# Reshaping a nanobody against a DUF4286 family protein

A helical phenylalanine marks this site on the target, a DUF4286 family protein from the Bacteroidota/Chlorobiota group. Polar and charged residues surround it, with a strand alongside. Every structure and binding effect here comes from computer prediction, not measurement.

Target: MTIYEVTINIQQDAATEYEAWLREHIGQMLQLQGFLSATWTTAEEAEGGTVTHCVHYFLRDRDALQHYFLHHAEAMRQEGVRLFGGKFTATRRVLNVKEQW

Starting nanobody: QVKLEESGGGLVQAGRSLRLSCAASEHSVSFLLVGWFRQAPGKERESVAVIDWERGRTSYADSVKGRFTISRDNAKKTLYLQMNSLKPEDTAVYYCAAIPLDDLDGLSWGQGTQVTVSS

The two are predicted to dock like this:
Amino acid sequence: MTIYEVTINIQQDAATEYEAWLREHIGQMLQLQGFLSATWTTAEEAEGGTVTHCVHYFLRDRDALQHYFLHHAEAMRQEGVRLFGGKFTATRRVLNVKEQW
Amino acid sequence: QVKLEESGGGLVQAGRSLRLSCAASEHSVSFLLVGWFRQAPGKERESVAVIDWERGRTSYADSVKGRFTISRDNAKKTLYLQMNSLKPEDTAVYYCAAIPLDDLDGLSWGQGTQVTVSS
Repeated sequence: MTIYEVTINIQQDAATEYEAWLREHIGQMLQLQGFLSATWTTAEEAEGGTVTHCVHYFLRDRDALQHYFLHHAEAMRQEGVRLFGGKFTATRRVLNVKEQW
Repeated sequence: QVKLEESGGGLVQAGRSLRLSCAASEHSVSFLLVGWFRQAPGKERESVAVIDWERGRTSYADSVKGRFTISRDNAKKTLYLQMNSLKPEDTAVYYCAAIPLDDLDGLSWGQGTQVTVSS
């Protein structure tokens, strides 16, 4: 199982609109091949004037994540940039599940 | 920011072989995926071969299976494409592309290298 982590810092003045968009966006991501589930969190501590969201997408395997980047990632990212460009930053990581208790 | 440099393209007779190389300028970066893509005149760019950098798992377009072999050298951060039994329809610009683990915004592309296969 592979986790695709997306961490977003969104400016306060766009935070409500961004939250509504992100909810729909996560639903769209979960329709993609090999996306099994998602956990959406917010940070209690945030840097000056931003809200921090973190989404963990749980994928079947690394092949599913590779397929996403080859066929879907550009299109999926472009909508967020179009709507909220200049108001957010995003960082992304690939995490491998070692154990779960 | 990875920079990719392809080499090994050229003019070759059908039935012969070529080996393409792609060197990454940043050796400390690992990759989620790297691959070779090609674009023939008037056609869309298509995937030729991809490799999972960490696991070594490969995937090939049906048109090149059994003829082309993708490989990598992790120590040199270099990707290879061995192209055997070349056909005129393999004529294209070949591009190296990678998804670096520290920059998951999309594919990073090389400049391309021309492969021309004559009858």

Numbering is sequential along each chain, not an antibody scheme. All substitutions are in the nanobody, and each trial is compared with the working design, the best so far.

1. The first trial combines L32Y, D105E and L107I. In CDR1, Leu32 rests against target Arg62, Leu65, Gln66 and Phe69, with a backbone hydrogen bond to Gln66. In CDR3, Asp105 bonds to target Arg77 and Arg92, and Leu107 meets target Leu70. Is the variant affinity-enhancing, affinity-reducing or neutral?

   Result: Strongly affinity-reducing, by prediction. No reliable complex emerges, so no single substitution can be blamed.

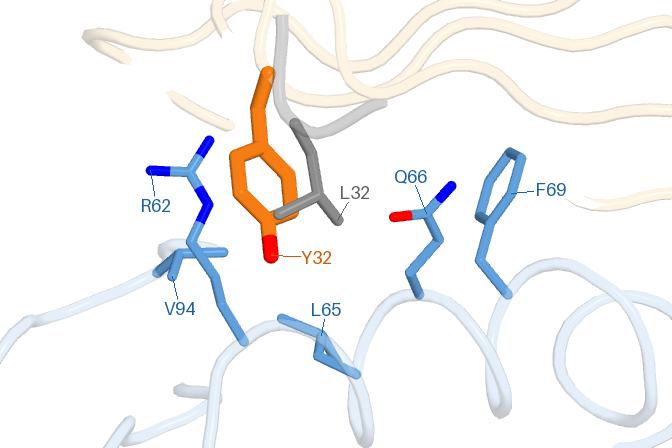
L32Y beside Arg62, Leu65, Gln66, Phe69 and Val94, with the old side chain gray, the new one orange and target residues blue. Only one of the repeated predictions is pictured each time, with dashes for its possible hydrogen bonds; the text goes by what most predictions agree on, which may be fewer bonds.

2. Next come F31Y, D52I and R55N. Phe31 grazes target Arg62, and Arg55 of CDR2 lies against it. Asp52, also in CDR2, forms a salt bridge with that arginine and a hydrogen bond with target Gln66. Does the variant bind more or less avidly?

   Result: Far less avidly in the model, which cannot place it confidently. Isoleucine can make neither of Asp52's bonds, a plausible cause.

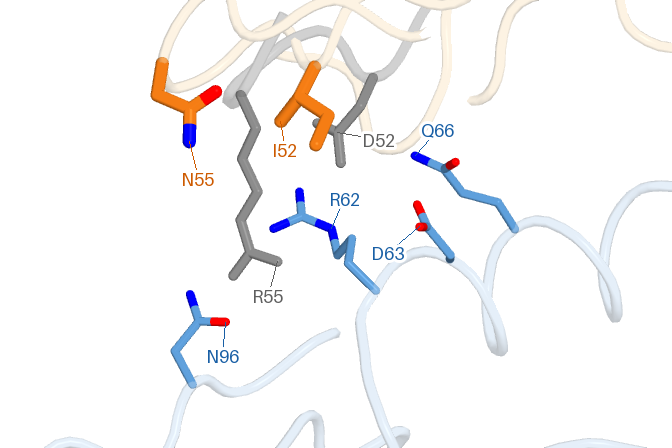
D52I and R55N with target Arg62, Asp63, Gln66 and Asn96.

3. Suppose the working design acquires L32K, D52E and L107M, altering its contacts along the target helix from Arg62 to Leu70. Which way does binding move?

   Result: Sharply downward, the prediction says, with no dependable pose. Lysine may be unwelcome near target Arg62, and glutamate may overreach Asp52's partners.

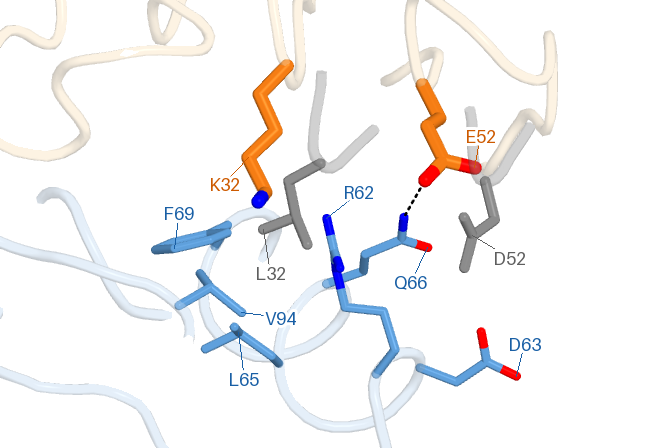
L32K and D52E with target Arg62, Asp63, Leu65, Gln66, Phe69 and Val94.

4. L107T replaces the CDR3 leucine that touches target Leu70. Is it worth synthesizing for tighter binding?

   Result: No, it is predicted to bind worse. Thr107 keeps no steady contact, and the nanobody's Glu54 stops packing against target Arg62. A small polar side chain probably makes a poor partner for leucine.

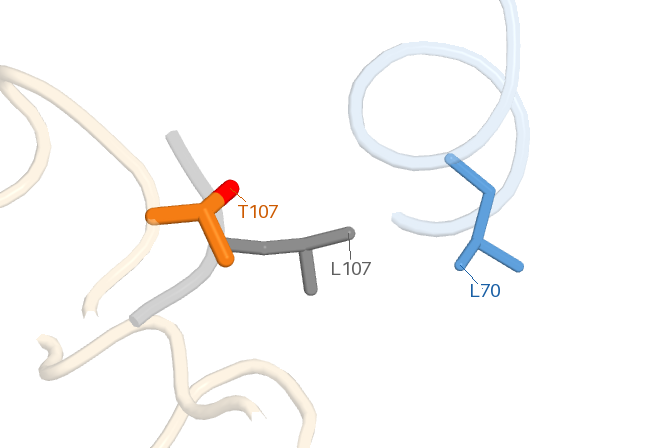
L107T with target Leu70.

5. I99V shortens a CDR3 side chain that leans on target Phe69. What does this do to affinity?

   Result: It raises predicted affinity, and Val99 joins the working design. Valine still meets Phe69, so the contacts do not explain the gain; it may simply fit more easily.

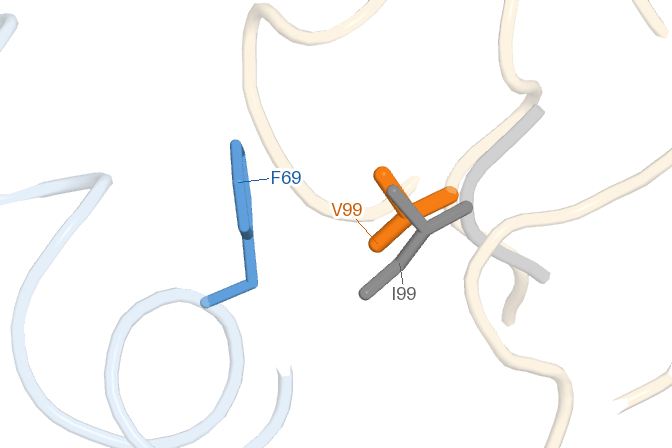
I99V with target Phe69.

6. R55K alters the CDR2 arginine that lies against target Arg62 despite their like charges. Is the effect positive, negative or null?

   Result: Essentially null, as computed, so Arg55 stays. Lys55 has no lasting contact, and Asp52 packs less against Arg62. Lost packing and eased repulsion may cancel.

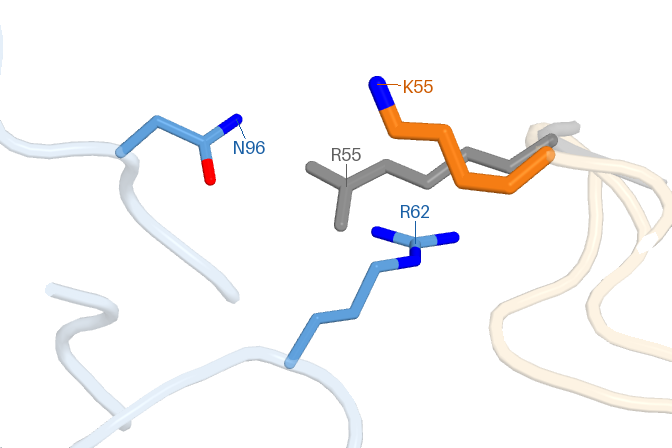
R55K with target Arg62 and Asn96.

7. D105G removes a side chain that forms a salt bridge with target Arg92. Asp105 also touches target Arg77 and bonds to it through the backbone. How should this variant be classified?

   Result: Predicted neutral, and not adopted. Gly105 keeps only the backbone bond, suggesting that the salt bridge adds little overall.

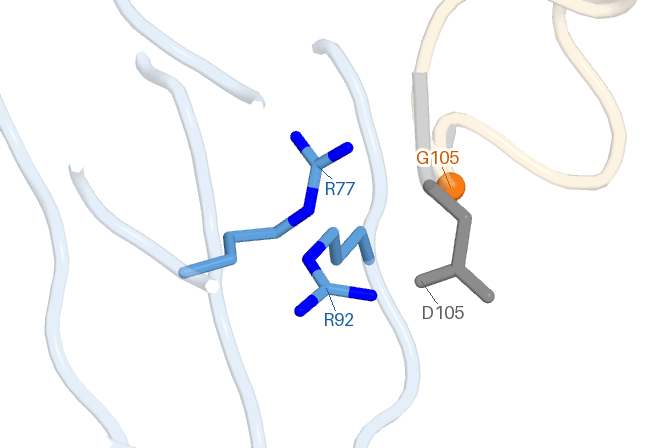
D105G with target Arg77 and Arg92.

8. Now D105G comes with S28T, L33A and E54D. Ser28 is clear of the target, Leu33 in CDR1 contacts target Gln66 and Leu70, and Glu54 brushes target Arg62. Is binding more or less avid?

   Result: Less avid, by prediction. Thr28, Ala33 and Asp54 keep their predecessors' contact patterns, and Gly105 retains the backbone bond. Leu107 gains contact with target Leu70, while Asp52 loses packing on Arg62. Since D105G alone is neutral, alanine's smaller surface is one suspect.

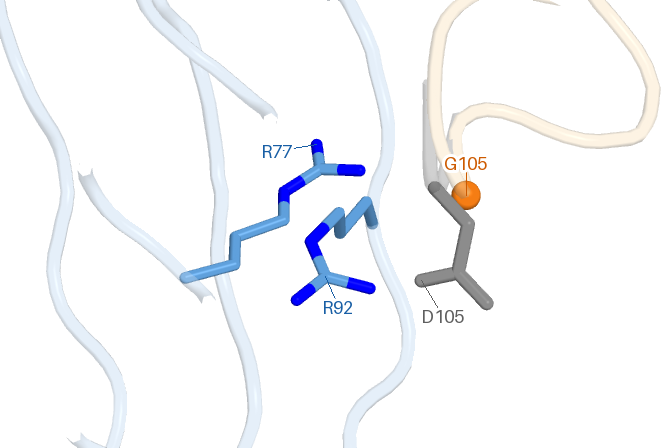
D105G with target Arg77 and Arg92.

9. Suppose D105G comes instead with L33V, G106Q and L107V. Leu33 and Asp105 have the contacts just described, while Gly106 and Leu107 only skim target Phe69. Where does binding go?

   Result: Upward in the model, and all four are carried forward. Val33 keeps Leu33's partners, Gly105 touches only lightly, and Gln106 lies against target Arg77. Val107 and Val99 meet target Leu70, and framework Phe37 reaches target His71. Leu32 trades target Arg62 and Leu65 for Val94, and Asp52 escapes the like charge of target Asp63. Better enclosure of Leu70 may help, but the credit is shared.

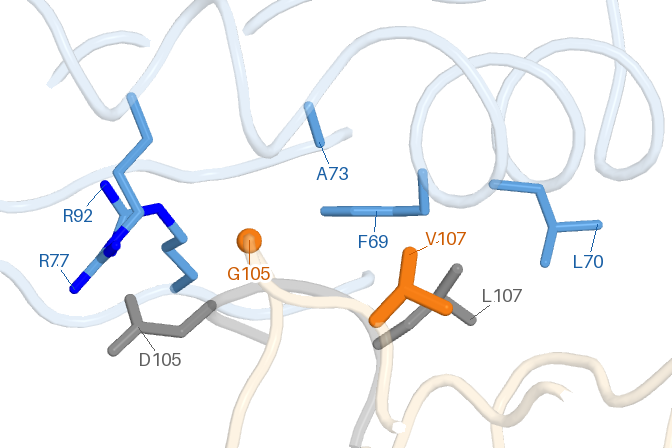
D105G and L107V with target Phe69, Leu70, Ala73, Arg77 and Arg92.

10. Consider L32E, R55G and V99T. Leu32 now contacts target Gln66, Phe69 and Val94, Arg55 adjoins target Arg62, and Val99 touches target Phe69 and Leu70. Is this variant worth making?

    Result: No, predicted binding is far worse, with no credible pose. Two polar replacements probably suit the nonpolar patch around Phe69 badly.

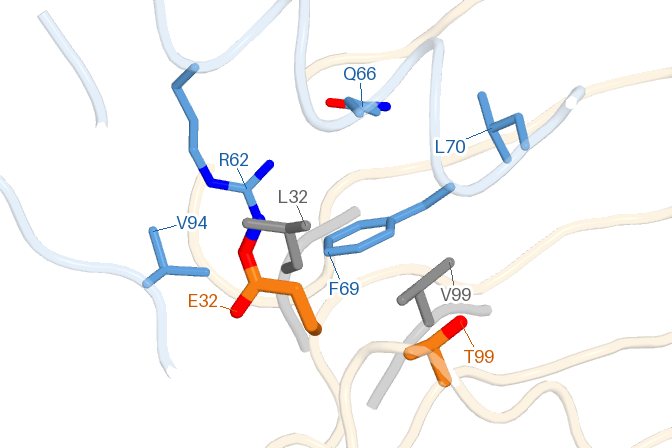
L32E and V99T with target Arg62, Gln66, Phe69, Leu70 and Val94.

11. This trial combines D52E, L104I, G105D and V107I. Asp52 bonds to target Arg62 and Gln66, and Leu104 in CDR3 spans target Phe69 and strand residues Arg92 to Val94. Gly105 makes glancing contacts, and Val107 meets target Leu70. What happens to affinity?

    Result: Predicted affinity drops steeply, and the placement is uncertain. Three substitutions conserve chemistry, so length and branching may matter.

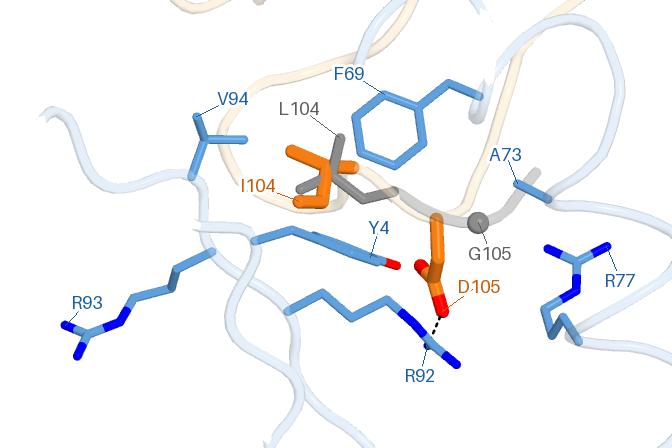
L104I and G105D with target Tyr4, Phe69, Ala73, Arg77 and Arg92 to Val94.

12. Take L32F, D52S, L104K and G105Q. Leu32 and Leu104 both touch target Phe69 and Val94, Asp52 pairs with target Arg62, and Gly105 skims the surface. Is the effect positive, negative or null?

    Result: Strongly negative, as modelled, with no trustworthy complex. Serine forfeits a salt bridge and lysine brings positive charge toward target Arg92; either could be costly.

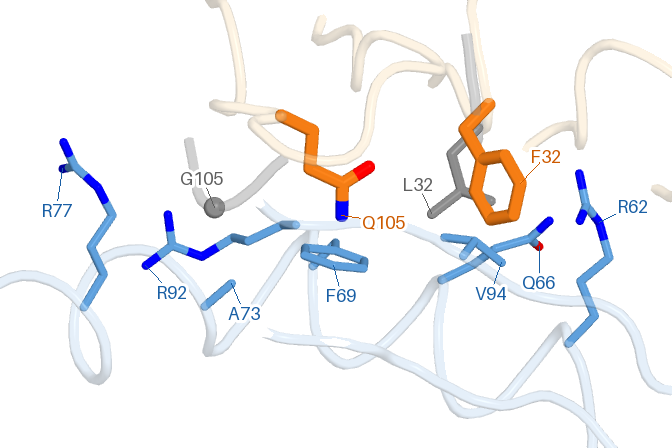
L32F and G105Q, laid onto the earlier design's pose, with target Arg62, Gln66, Phe69, Ala73, Arg77, Arg92 and Val94.

13. Here L32F comes with L101R and D103Q. Leu32 contacts target Gln66, Phe69 and Val94, while the two CDR3 residues have no steady partners. Is the variant enhancing, reducing or neutral?

    Result: Predicted to enhance affinity, so all three enter the working design. Phe32 keeps leucine's contacts and adds target Arg62 and Leu65. Arg101 sits near the like-charged Arg62, and Gln103 stays clear. Glu54 gains a salt bridge to Arg62, while Asp52 loses packing there and Leu104 leaves target Arg93 and Val94. The broad ring is a plausible contributor, though never tested alone.

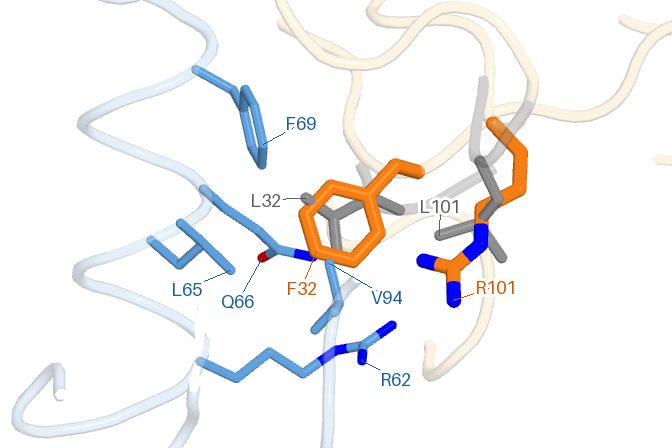
L32F and L101R with target Arg62, Leu65, Gln66, Phe69 and Val94.

14. Consider D52Q, R55H, G105M and V107I. Asp52 and Arg55 both engage target Arg62, while Gly105 and Val107 brush the helix around target Phe69 and Glu74. Does the variant bind more or less avidly?

    Result: Much less avidly, by prediction, and without a convincing pose. Losing Asp52's charge or crowding the helix could be responsible.

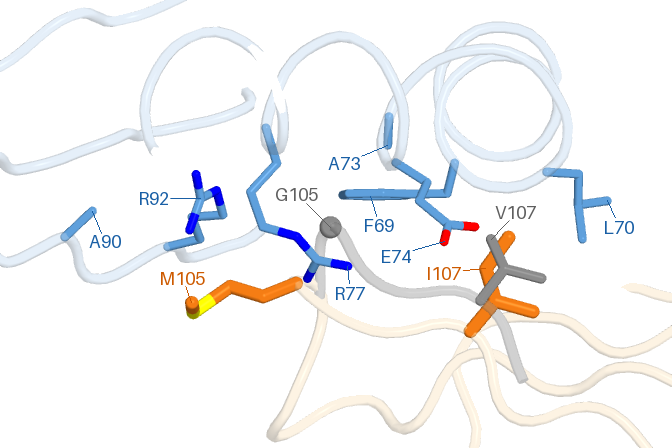
G105M and V107I with target Phe69, Leu70, Ala73, Glu74, Arg77, Ala90 and Arg92.

15. Suppose R101T removes the CDR3 positive charge near target Arg62. Which way does binding move?

    Result: Predicted binding stays about flat, so Arg101 remains. Thr101 has no steady contact, and Leu104 regains target Arg93. Arg101 therefore seems unlikely to explain the gain in trial 13.

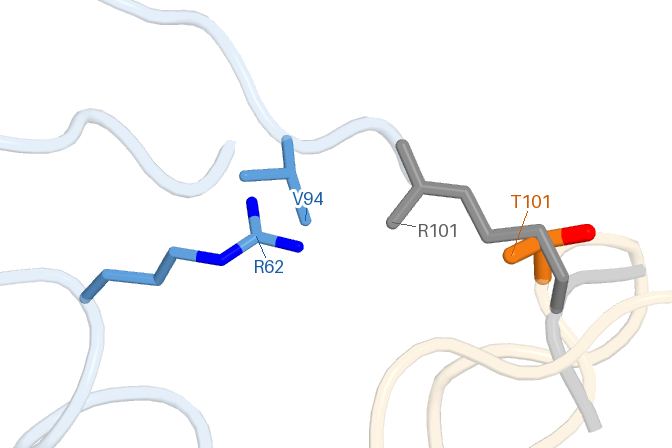
R101T with target Arg62 and Val94.

16. S28T and V34A in CDR1 and D102S in CDR3 alter residues without stable target contacts. Is this variant worth synthesizing?

    Result: Probably not; predicted binding is about unchanged, and none is kept. The new residues also stay clear, which likely explains the indifference. Leu104 picks up target Arg93, while Val99 loses target Leu70.

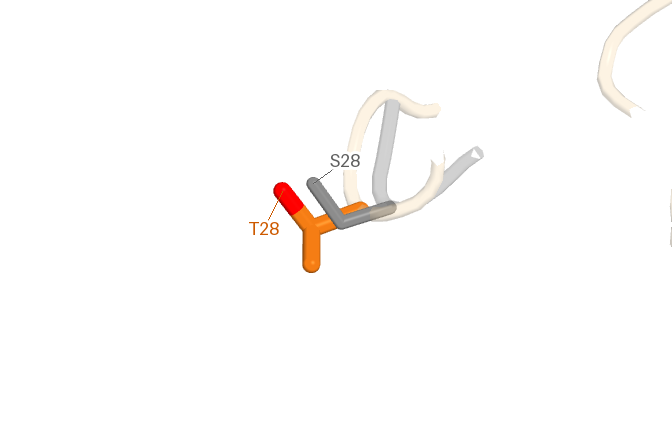
Close-up of S28T, with no target residue near enough to draw.

The best design is that of trial 13, carrying L32F, L33V, I99V, L101R, D103Q, D105G, G106Q and L107V. Its modelled interface is confident, and its predicted binding is far better than at the start.

Final nanobody: QVKLEESGGGLVQAGRSLRLSCAASEHSVSFFVVGWFRQAPGKERESVAVIDWERGRTSYADSVKGRFTISRDNAKKTLYLQMNSLKPEDTAVYYCAAVPRDQLGQVSWGQGTQVTVSS

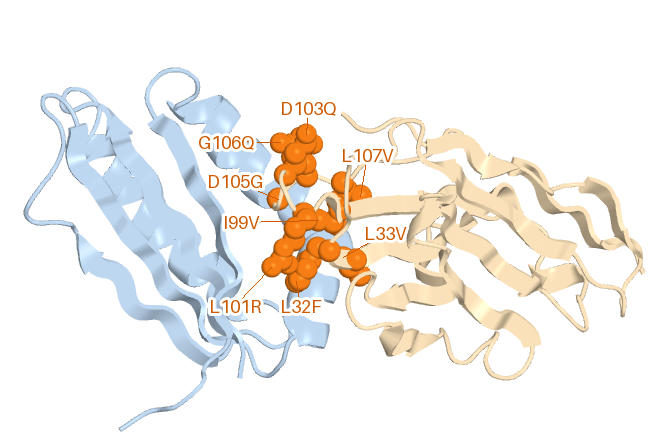
The whole final complex, with the target pale blue, the nanobody pale orange and side chains that differ from the start as orange spheres.

The predictions favor nonpolar cover for target Phe69 and Leu70: phenylalanine at nanobody position 32, compact valines at 33 and 99, and leucine at 104, supported by Phe37 and Val50. At the polar edge, they favor Asp52 bonding to target Arg62 and Gln66, Glu54 pairing with Arg62, and Arg57 pairing with target Asp63. Gly105, Gln106 against target Arg77, and Val107 are favored as part of a group, while positions 55 and 101 tolerate the single swaps tried.

The predictions disfavor threonine at 107, charge at 32 or 104, and replacing Asp52. Only the first is tested alone, but every variant lacking Asp52 loses a reliable pose.